# A nanobody against a HicB-like antitoxin

The target is a protein from *Dehalococcoides mccartyi* containing a HicB-like antitoxin domain, and the sequence here may be only one domain of it. Its binding site spans acid-rich strands, neighboring loops and a helical surface.

Target sequence: METISKNLDYYMGLPYTVVIEPDEDNDGGTYYVARALELTGCIGDGDTPEEALESLAIHKRMWIESQLADGASIPEPQQKFNDYTKLIA

Starting nanobody: QVQLVESGGGLVQAGGSLRLSCAASGRTASIYLVGWFRQAPGKEREFVAAITLPSGRTYYADSVKGRFTISRDNAKNTVYLQMNSLKPEDTAVYYCAARVDYYRGINSPSLYDYWGQGTQVTVSS

In silico complex, binder last:
Amino acid sequence: METISKNLDYYMGLPYTVVIEPDEDNDGGTYYVARALELTGCIGDGDTPEEALESLAIHKRMWIESQLADGASIPEPQQKFNDYTKLIA
Amino acid sequence: QVQLVESGGGLVQAGGSLRLSCAASGRTASIYLVGWFRQAPGKEREFVAAITLPSGRTYYADSVKGRFTISRDNAKNTVYLQMNSLKPEDTAVYYCAARVDYYRGINSPSLYDYWGQGTQVTVSS
Repeated sequence: METISKNLDYYMGLPYTVVIEPDEDNDGGTYYVARALELTGCIGDGDTPEEALESLAIHKRMWIESQLADGASIPEPQQKFNDYTKLIA
Repeated sequence: QVQLVESGGGLVQAGGSLRLSCAASGRTASIYLVGWFRQAPGKEREFVAAITLPSGRTYYADSVKGRFTISRDNAKNTVYLQMNSLKPEDTAVYYCAARVDYYRGINSPSLYDYWGQGTQVTVSS
């Protein structure tokens, strides 16, 4: 059981799975899309992988704030492992 | 849940300008991309323009490049389509659409999760 409040700072510190993929814009240039896979719709983009990650971090904060404001559940990374983690520890 | 409401349509003479607005409400923080589509009578819905909300990257159909400009105001949860040098061929119902997930491609209506009710744009000769 978590002993700390599950607030914005809690979720921002979790090791979500991040995928970065290149894509082509309409004019054939390359840009990058970064996604937090456990957080549907939590997406950033940019002209470089680094900018896409920076964009993702900004939008992850907003995404989590929106979910907390709505009282919606927020997936945690390795959510299926949470029960198994108790067995290992 | 996201709701989209278009506004700004109307009747304009050829060569004129209109600005359409797409106001988003609900769980707007999850929206990745907003696009504009249009549908003329008897035709299929066609892609016009799109913008990514995180970085503001824009896309345009060839038929509107140089005449239309898409932009966003994330603080107001609103996307704009500035339409200049309008032609009678631009006459259509204009729809905004939002998509929360990433997929490759932008042109297909099936890629968009939420749709507005549409706003009529009529360009007279």

All structures and binding effects described here are computed, not measured in a laboratory. Residues are numbered sequentially along each chain, not by an antibody scheme. Target residues are always marked as such, and the rest belong to the nanobody, whose binding loops are CDR1, CDR2 and CDR3.

## CDR1 and CDR2 on the acidic strands

What happens with methionine in place of Arg57? Computed binding goes down sharply. In CDR2, Arg57 forms salt bridges with target Asp25 and Asp47 and rests against target Tyr31. The mutant has no reliable modelled position, but a neutral side chain presumably cannot replace that charge pairing.

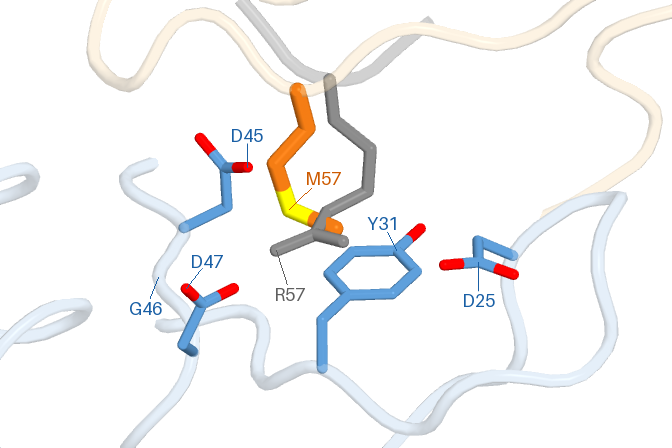
Methionine (orange) in place of Arg57 (gray), with target Asp25, Tyr31, Asp45 and Asp47 (blue). In every panel, a dashed line is a polar contact in that particular model; the text follows the consensus of the predictions, so the two can differ.

How does the starting design fare with arginine in place of Tyr32 and proline in place of Arg57? The predicted loss is large. Tyr32, in CDR1, lies against target Ile43 and hydrogen-bonds to target Asp45. The new contacts are uncertain. Proline removes the charge at position 57 and restricts the backbone, but either swap could be responsible.

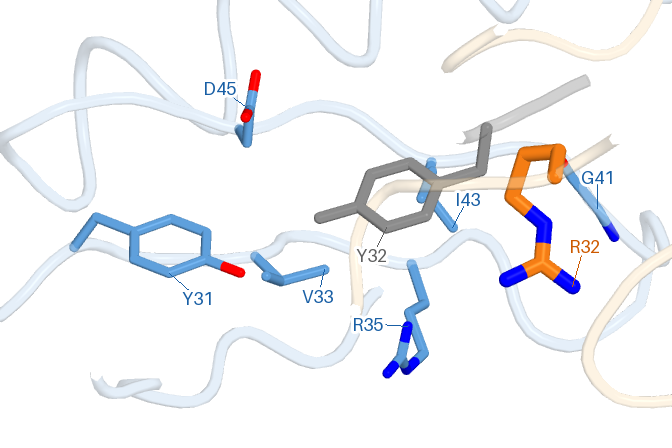
Arginine in place of Tyr32, near target Arg35, Ile43 and Asp45.

## Around target Asp23 and Tyr31

What about phenylalanine in place of Tyr102? Computed binding drops steeply. This CDR3 tyrosine lies across target Asp23, Val33 and Arg35 and hydrogen-bonds to the aspartate. Phenylalanine lacks its hydroxyl, which may matter in this particular design, though the mutant cannot be placed well enough to tell.

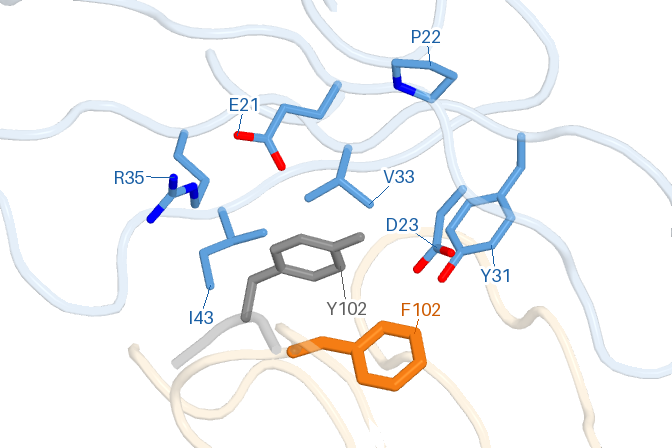
Phenylalanine in place of Tyr102, overlaid on the earlier design's pose beside target Asp23, Val33 and Arg35.

What follows from glutamate in place of both Asp101 and Arg104? There is a large predicted loss. In CDR3, Asp101 only grazes target Thr40, Gly41 and Ile43, whereas Arg104 forms a salt bridge with target Asp23 and hydrogen-bonds to the backbone of target Pro22. Charge repulsion at position 104 is a plausible cause, but the swaps come together and the mutant's placement is unresolved.

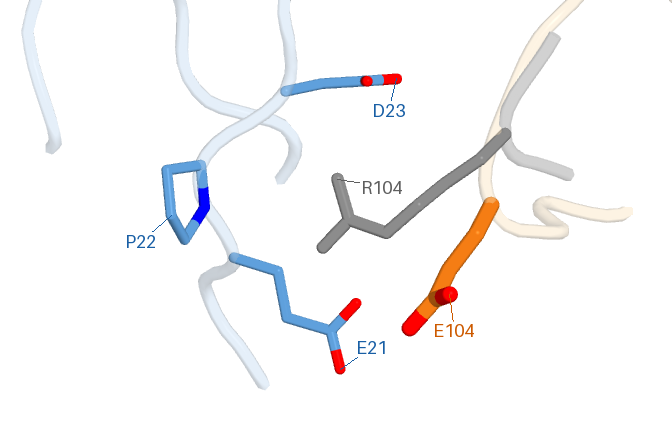
Glutamate in place of Arg104, with target Glu21, Pro22 and Asp23.

How do threonine in place of Tyr59 and isoleucine in place of Arg104 perform? Computed binding goes far down. Tyr59, in CDR2, touches target Asp25 and Asn26 and hydrogen-bonds to target Tyr31. No dependable structure emerges, but threonine probably lacks that reach, and isoleucine cannot keep the salt bridge to target Asp23.

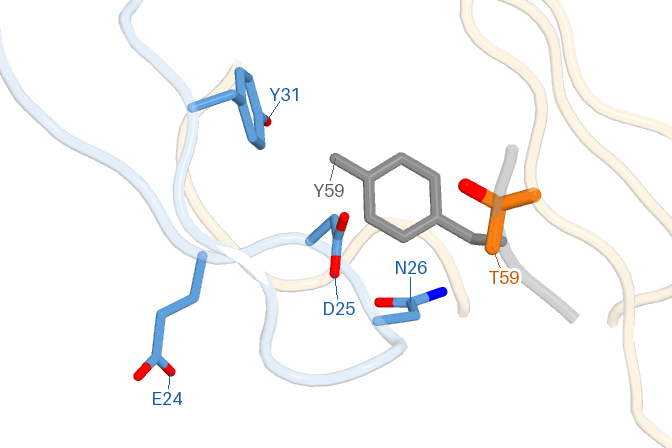
Threonine in place of Tyr59, with target Asp25, Asn26 and Tyr31.

What does asparagine in place of Tyr102 do? It brings a predicted loss, so the starting design still stands. Asparagine can hydrogen-bond but has no ring to cover target Val33 and Arg35. With its placement uncertain, contacts cannot explain why it costs less than phenylalanine.

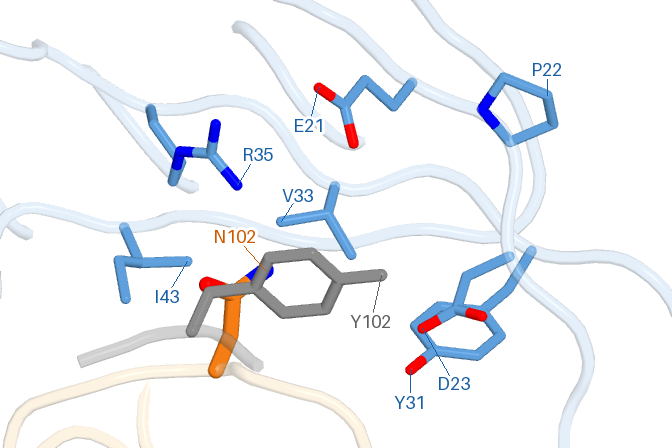
Asparagine in place of Tyr102, near target Asp23, Val33 and Arg35.

What comes of phenylalanine in place of Thr52 with lysine in place of Arg104? Computed binding goes up, and this mutant becomes the best design so far. Position 52, in CDR2, trades a hydrogen bond to target Asp45 for ring packing against that residue and target Tyr31. Lys104 stays positive and touches target Asp23, without arginine's salt bridge or hydrogen bond.

Elsewhere, framework Phe47 meets target Asn26, Tyr102 reaches target Ile43, and Asp62 comes near the like charge of target Asp27. Ala29 leaves target Met62, Ser55 loses its packing against target Asp45, and Arg57 loses its bridge to target Asp25. The added aromatic packing may outweigh these costs, although neither swap can be credited alone.

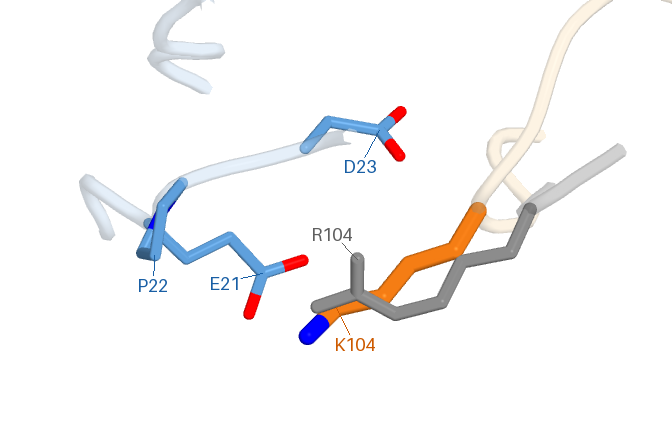
Lysine in place of Arg104, with target Glu21, Pro22 and Asp23.

## Target Asp47 and the Asn26 loop

How does this new design respond to tryptophan in place of Arg57? The result is a large predicted loss. Arg57 now pairs with target Asp45 and Asp47. The mutant's orientation is unclear, but a bulky neutral ring seems a poor partner for these acids.

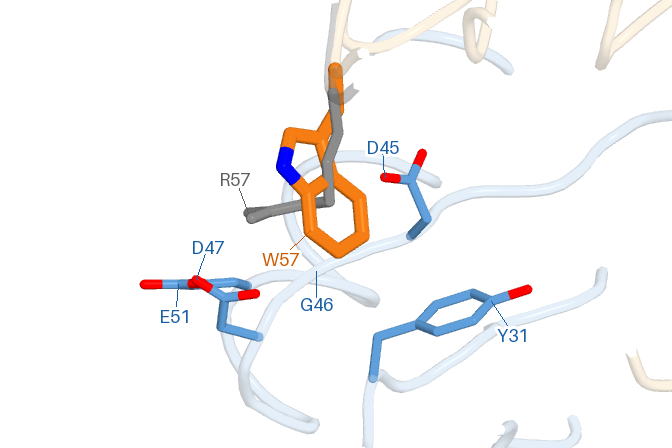
Tryptophan in place of Arg57, near target Asp45, Asp47 and Glu51.

What happens in CDR3 with proline in place of Lys104 and valine in place of Ile106? Computed binding goes down. Proline hardly reaches target Asp23, and valine gives up isoleucine's packing against target Asp25 and Tyr31, merely brushing target Asn26. Tyr59 takes over from Phe47 against that asparagine, and Gly105 loses its backbone hydrogen bond to target Asp23. Together the swaps appear to loosen this stretch of loop.

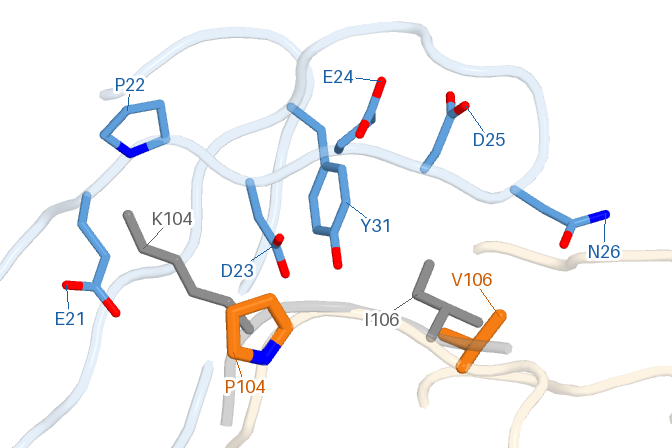
Proline in place of Lys104 and valine in place of Ile106, with target Asp23, Asp25, Asn26 and Tyr31.

And tyrosine in place of Asn107? This CDR3 swap gives a predicted loss. Tyrosine keeps the contact with target Asn26 and adds a hydrogen bond to it, but Phe47 parts from that residue and Ile106 from target Asp25. The larger ring may cost its neighbors more than its own bond is worth.

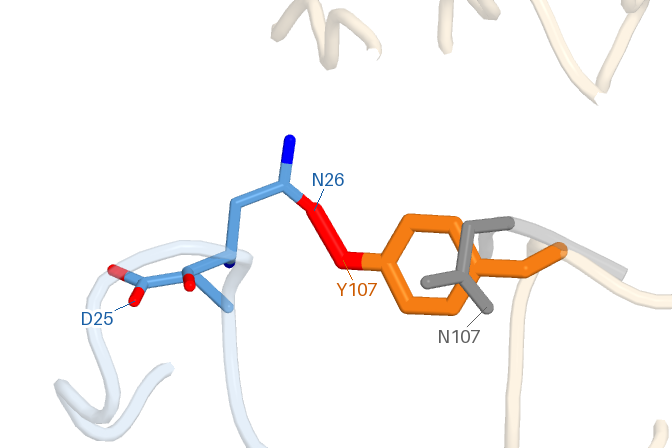
Tyrosine in place of Asn107, beside target Asp25 and Asn26.

## CDR2 between strand and helix

What is the effect of histidine in place of Phe52 and asparagine in place of Ser55? Computed binding falls a long way. Phe52 sits against target Tyr31 and Asp45, and Ser55 hydrogen-bonds to the same aspartate. A more polar ring or a longer donor could upset that fit, but there is no trustworthy structure to distinguish them.

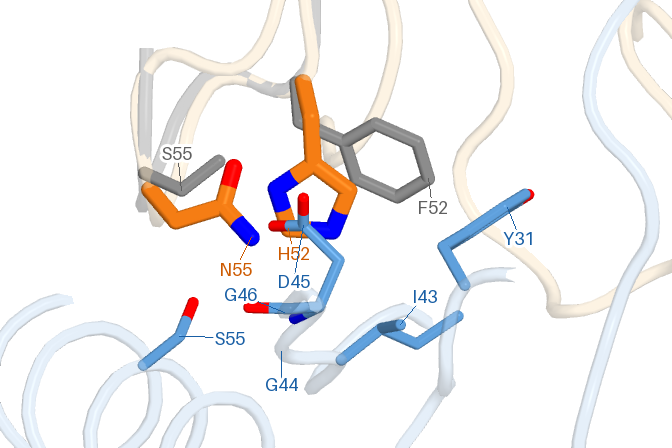
Histidine in place of Phe52 and asparagine in place of Ser55, overlaid on the earlier design's pose near target Tyr31 and Asp45.

How does valine in place of Pro54 fare? It yields a large predicted gain and is carried forward. Proline contacts target His59, while valine also reaches target Ser55 and Ile58. Its branched, nonpolar side chain probably fits the helix surface more fully, and freeing the backbone from proline may help.

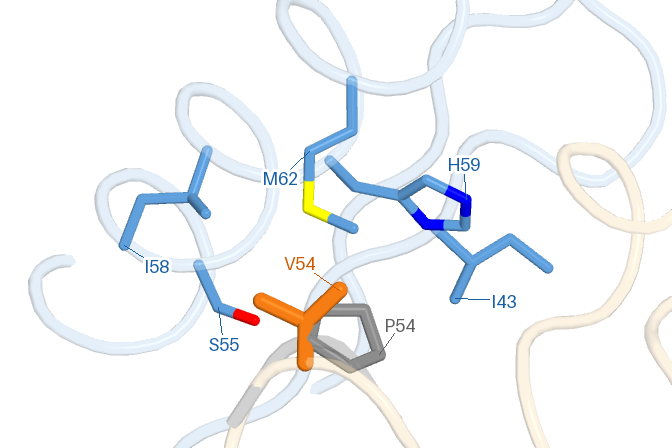
Valine in place of Pro54, with target Ser55, Ile58 and His59.

## CDR3 and CDR1 near target Thr40

What do glutamate in place of Asp101 and phenylalanine in place of Tyr102 do now? Computed binding goes up, and both join the best design so far. Position 101 only skims target Thr40, before and after. Phe102 loses the hydrogen bond to target Asp23, keeps packing against target Val33, Arg35 and Ile43, and adds target Glu21. Ser30 also gains a hydrogen bond to the backbone of target Thr40.

The same phenylalanine alone causes a large predicted loss in the starting design. Its effect therefore seems to depend on context, whether Glu101, the intervening swaps or both.

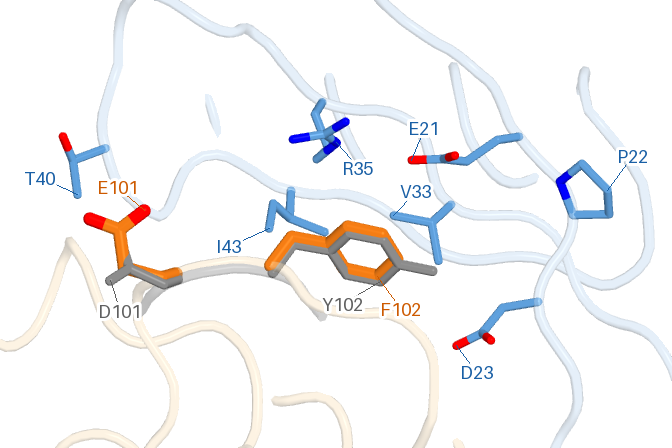
Glutamate in place of Asp101 and phenylalanine in place of Tyr102, with target Glu21, Val33, Arg35, Thr40 and Ile43.

What about lysine in place of Arg27 and arginine in place of Ser30, both in CDR1? Computed binding is about the same, and neither is kept. Lys27 loses arginine's faint contact with target Trp63 and Gln67. Arg30 exchanges serine's bond to target Thr40 for packing against target Trp63, perhaps an even trade.

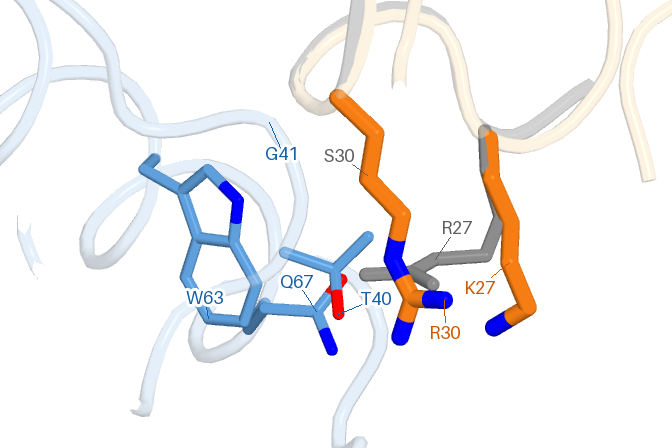
Lysine in place of Arg27 and arginine in place of Ser30, near target Thr40, Trp63 and Gln67.

## Along the strand carrying target Ile43 and Asp45

What results from lysine in place of Arg57 and isoleucine in place of Gly105? Predicted binding holds roughly steady, so the best design so far stays. Lysine loses the bridge to target Asp45 but keeps the one to target Asp47 and touches target Gly46. Ile105 preserves glycine's backbone bond to target Asp23. Keeping the charge and that bond may explain the tolerance.

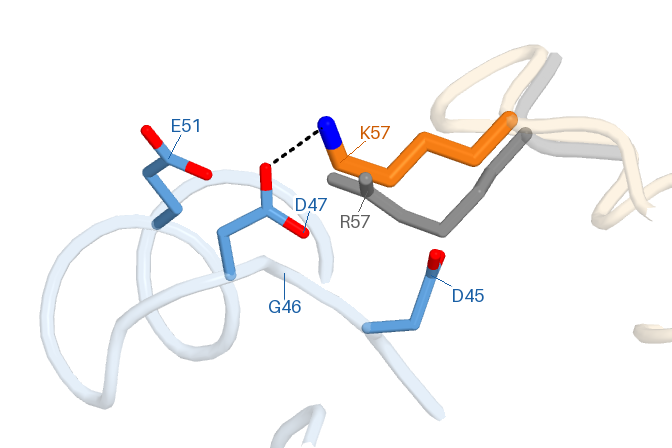
Lysine in place of Arg57, with target Asp45, Gly46 and Asp47.

How about arginine in place of Ser55 with tryptophan in place of Arg57? The predicted loss is large. Arg55 replaces serine's hydrogen bond with salt bridges to target Asp45 and Glu51. However, Trp57 scarcely meets arginine's former partners, target Asp45 and Asp47, and Ser30 loses its bond to target Thr40. A nearby charge apparently cannot make up for tryptophan at position 57.

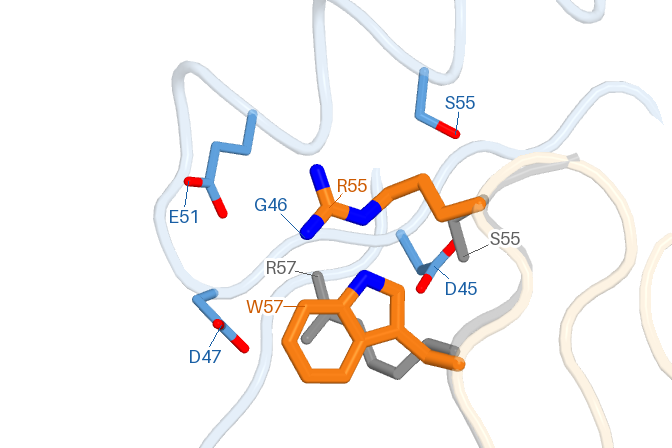
Arginine in place of Ser55 and tryptophan in place of Arg57, with target Asp45, Asp47 and Glu51.

What changes with tyrosine in place of Phe52 and lysine in place of Asn107? Computed binding hardly moves, and the swaps are not adopted. Tyr52 keeps the ring's packing and adds a hydrogen bond to target Tyr31, while position 107 switches from packing to hydrogen bonding with target Asn26. Arg57 and Tyr59 gain packing and Asp62 moves clear of target Asp27, but Ile106 leaves target Asp25 and Tyr31. These effects may cancel.

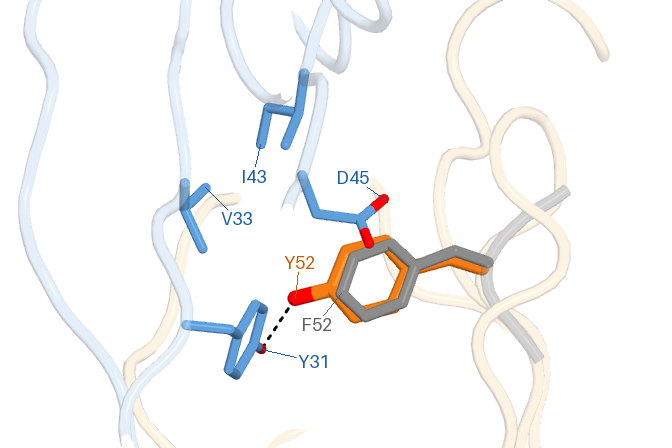
Tyrosine in place of Phe52, near target Tyr31, Ile43 and Asp45.

How does a mutant with threonine in place of Ser55 and tyrosine in place of Arg57 compare? Its computed binding goes down. Threonine retains the hydrogen bond to target Asp45 and adds packing there. Tyrosine lies along target Gly46 and Asp47 and hydrogen-bonds to target Glu51. These contacts probably fail to repay the lost salt bridges, and Ser30 also loses its bond to target Thr40.

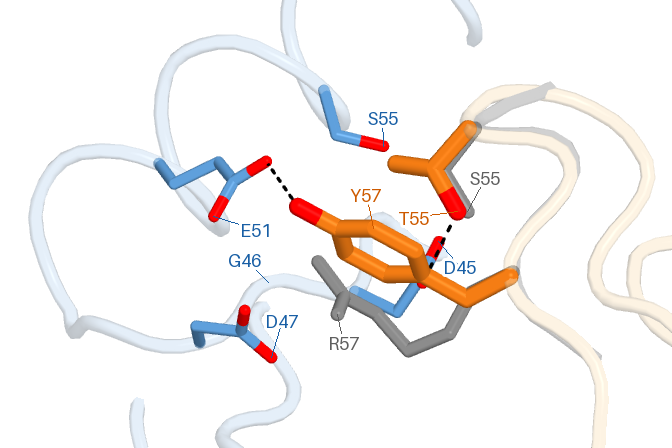
Threonine in place of Ser55 and tyrosine in place of Arg57, with target Asp45, Asp47 and Glu51.

What do leucine in place of Tyr32 and phenylalanine in place of Tyr59 bring? They bring a large predicted loss. Leucine keeps contact with target Ile43 and adds target Gly41, while phenylalanine keeps target Asp25 and adds target Tyr31. Phe52, Arg57 and Phe102 gain contacts too. Yet hydrogen bonds involving the backbone vanish between Ala29 and target His59, Ser30 and target Thr40, and Val100 and target Gly41. Either swap may shift the loops in a way that extra packing cannot offset.

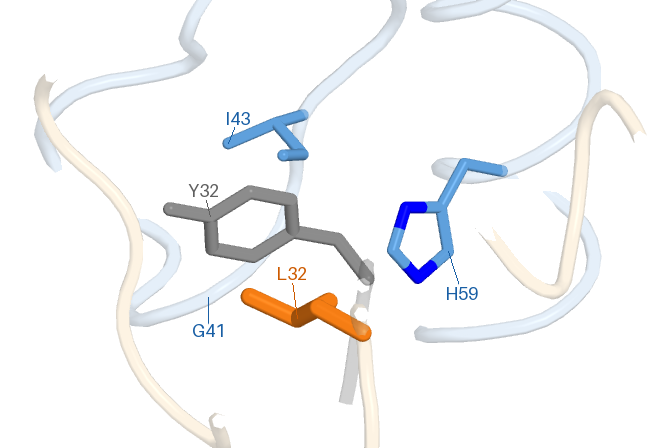
Leucine in place of Tyr32, with target Gly41, Ile43 and His59.

## The whole interface

The best design overall has phenylalanine in place of Thr52, valine in place of Pro54, glutamate in place of Asp101, phenylalanine in place of Tyr102 and lysine in place of Arg104. It shows a large predicted gain over the start, and its interface is modelled with confidence.

Its sequence: QVQLVESGGGLVQAGGSLRLSCAASGRTASIYLVGWFRQAPGKEREFVAAIFLVSGRTYYADSVKGRFTISRDNAKNTVYLQMNSLKPEDTAVYYCAARVEFYKGINSPSLYDYWGQGTQVTVSS

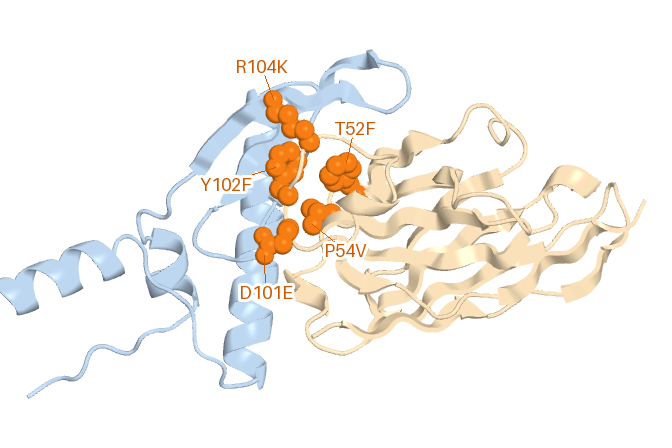
The final complex, with the target in pale blue, the nanobody in pale orange and side chains that differ from the start as orange spheres.

The predictions favor a positive side chain at position 57, facing target Asp45 and Asp47, and valine at 54 against the helix, the only gain traced to a single swap. Evidence from paired swaps supports phenylalanine or tyrosine at 52 beside target Tyr31, and lysine or arginine at 104 beside target Asp23. Position 102 suits an aromatic ring over target Val33, Arg35 and Ile43, with the choice of ring depending on the rest of the design.

Less directly, they favor keeping Tyr32 and Tyr59, a small hydrogen-bond donor at 55 and nonpolar bulk at 106. They argue against neutral residues at 57, tyrosine at 107 and, more tentatively, neutral or acidic residues at 104. They also caution against adding side-chain contacts at the expense of neighboring packing or the backbone hydrogen bonds that seat CDR1 and CDR3.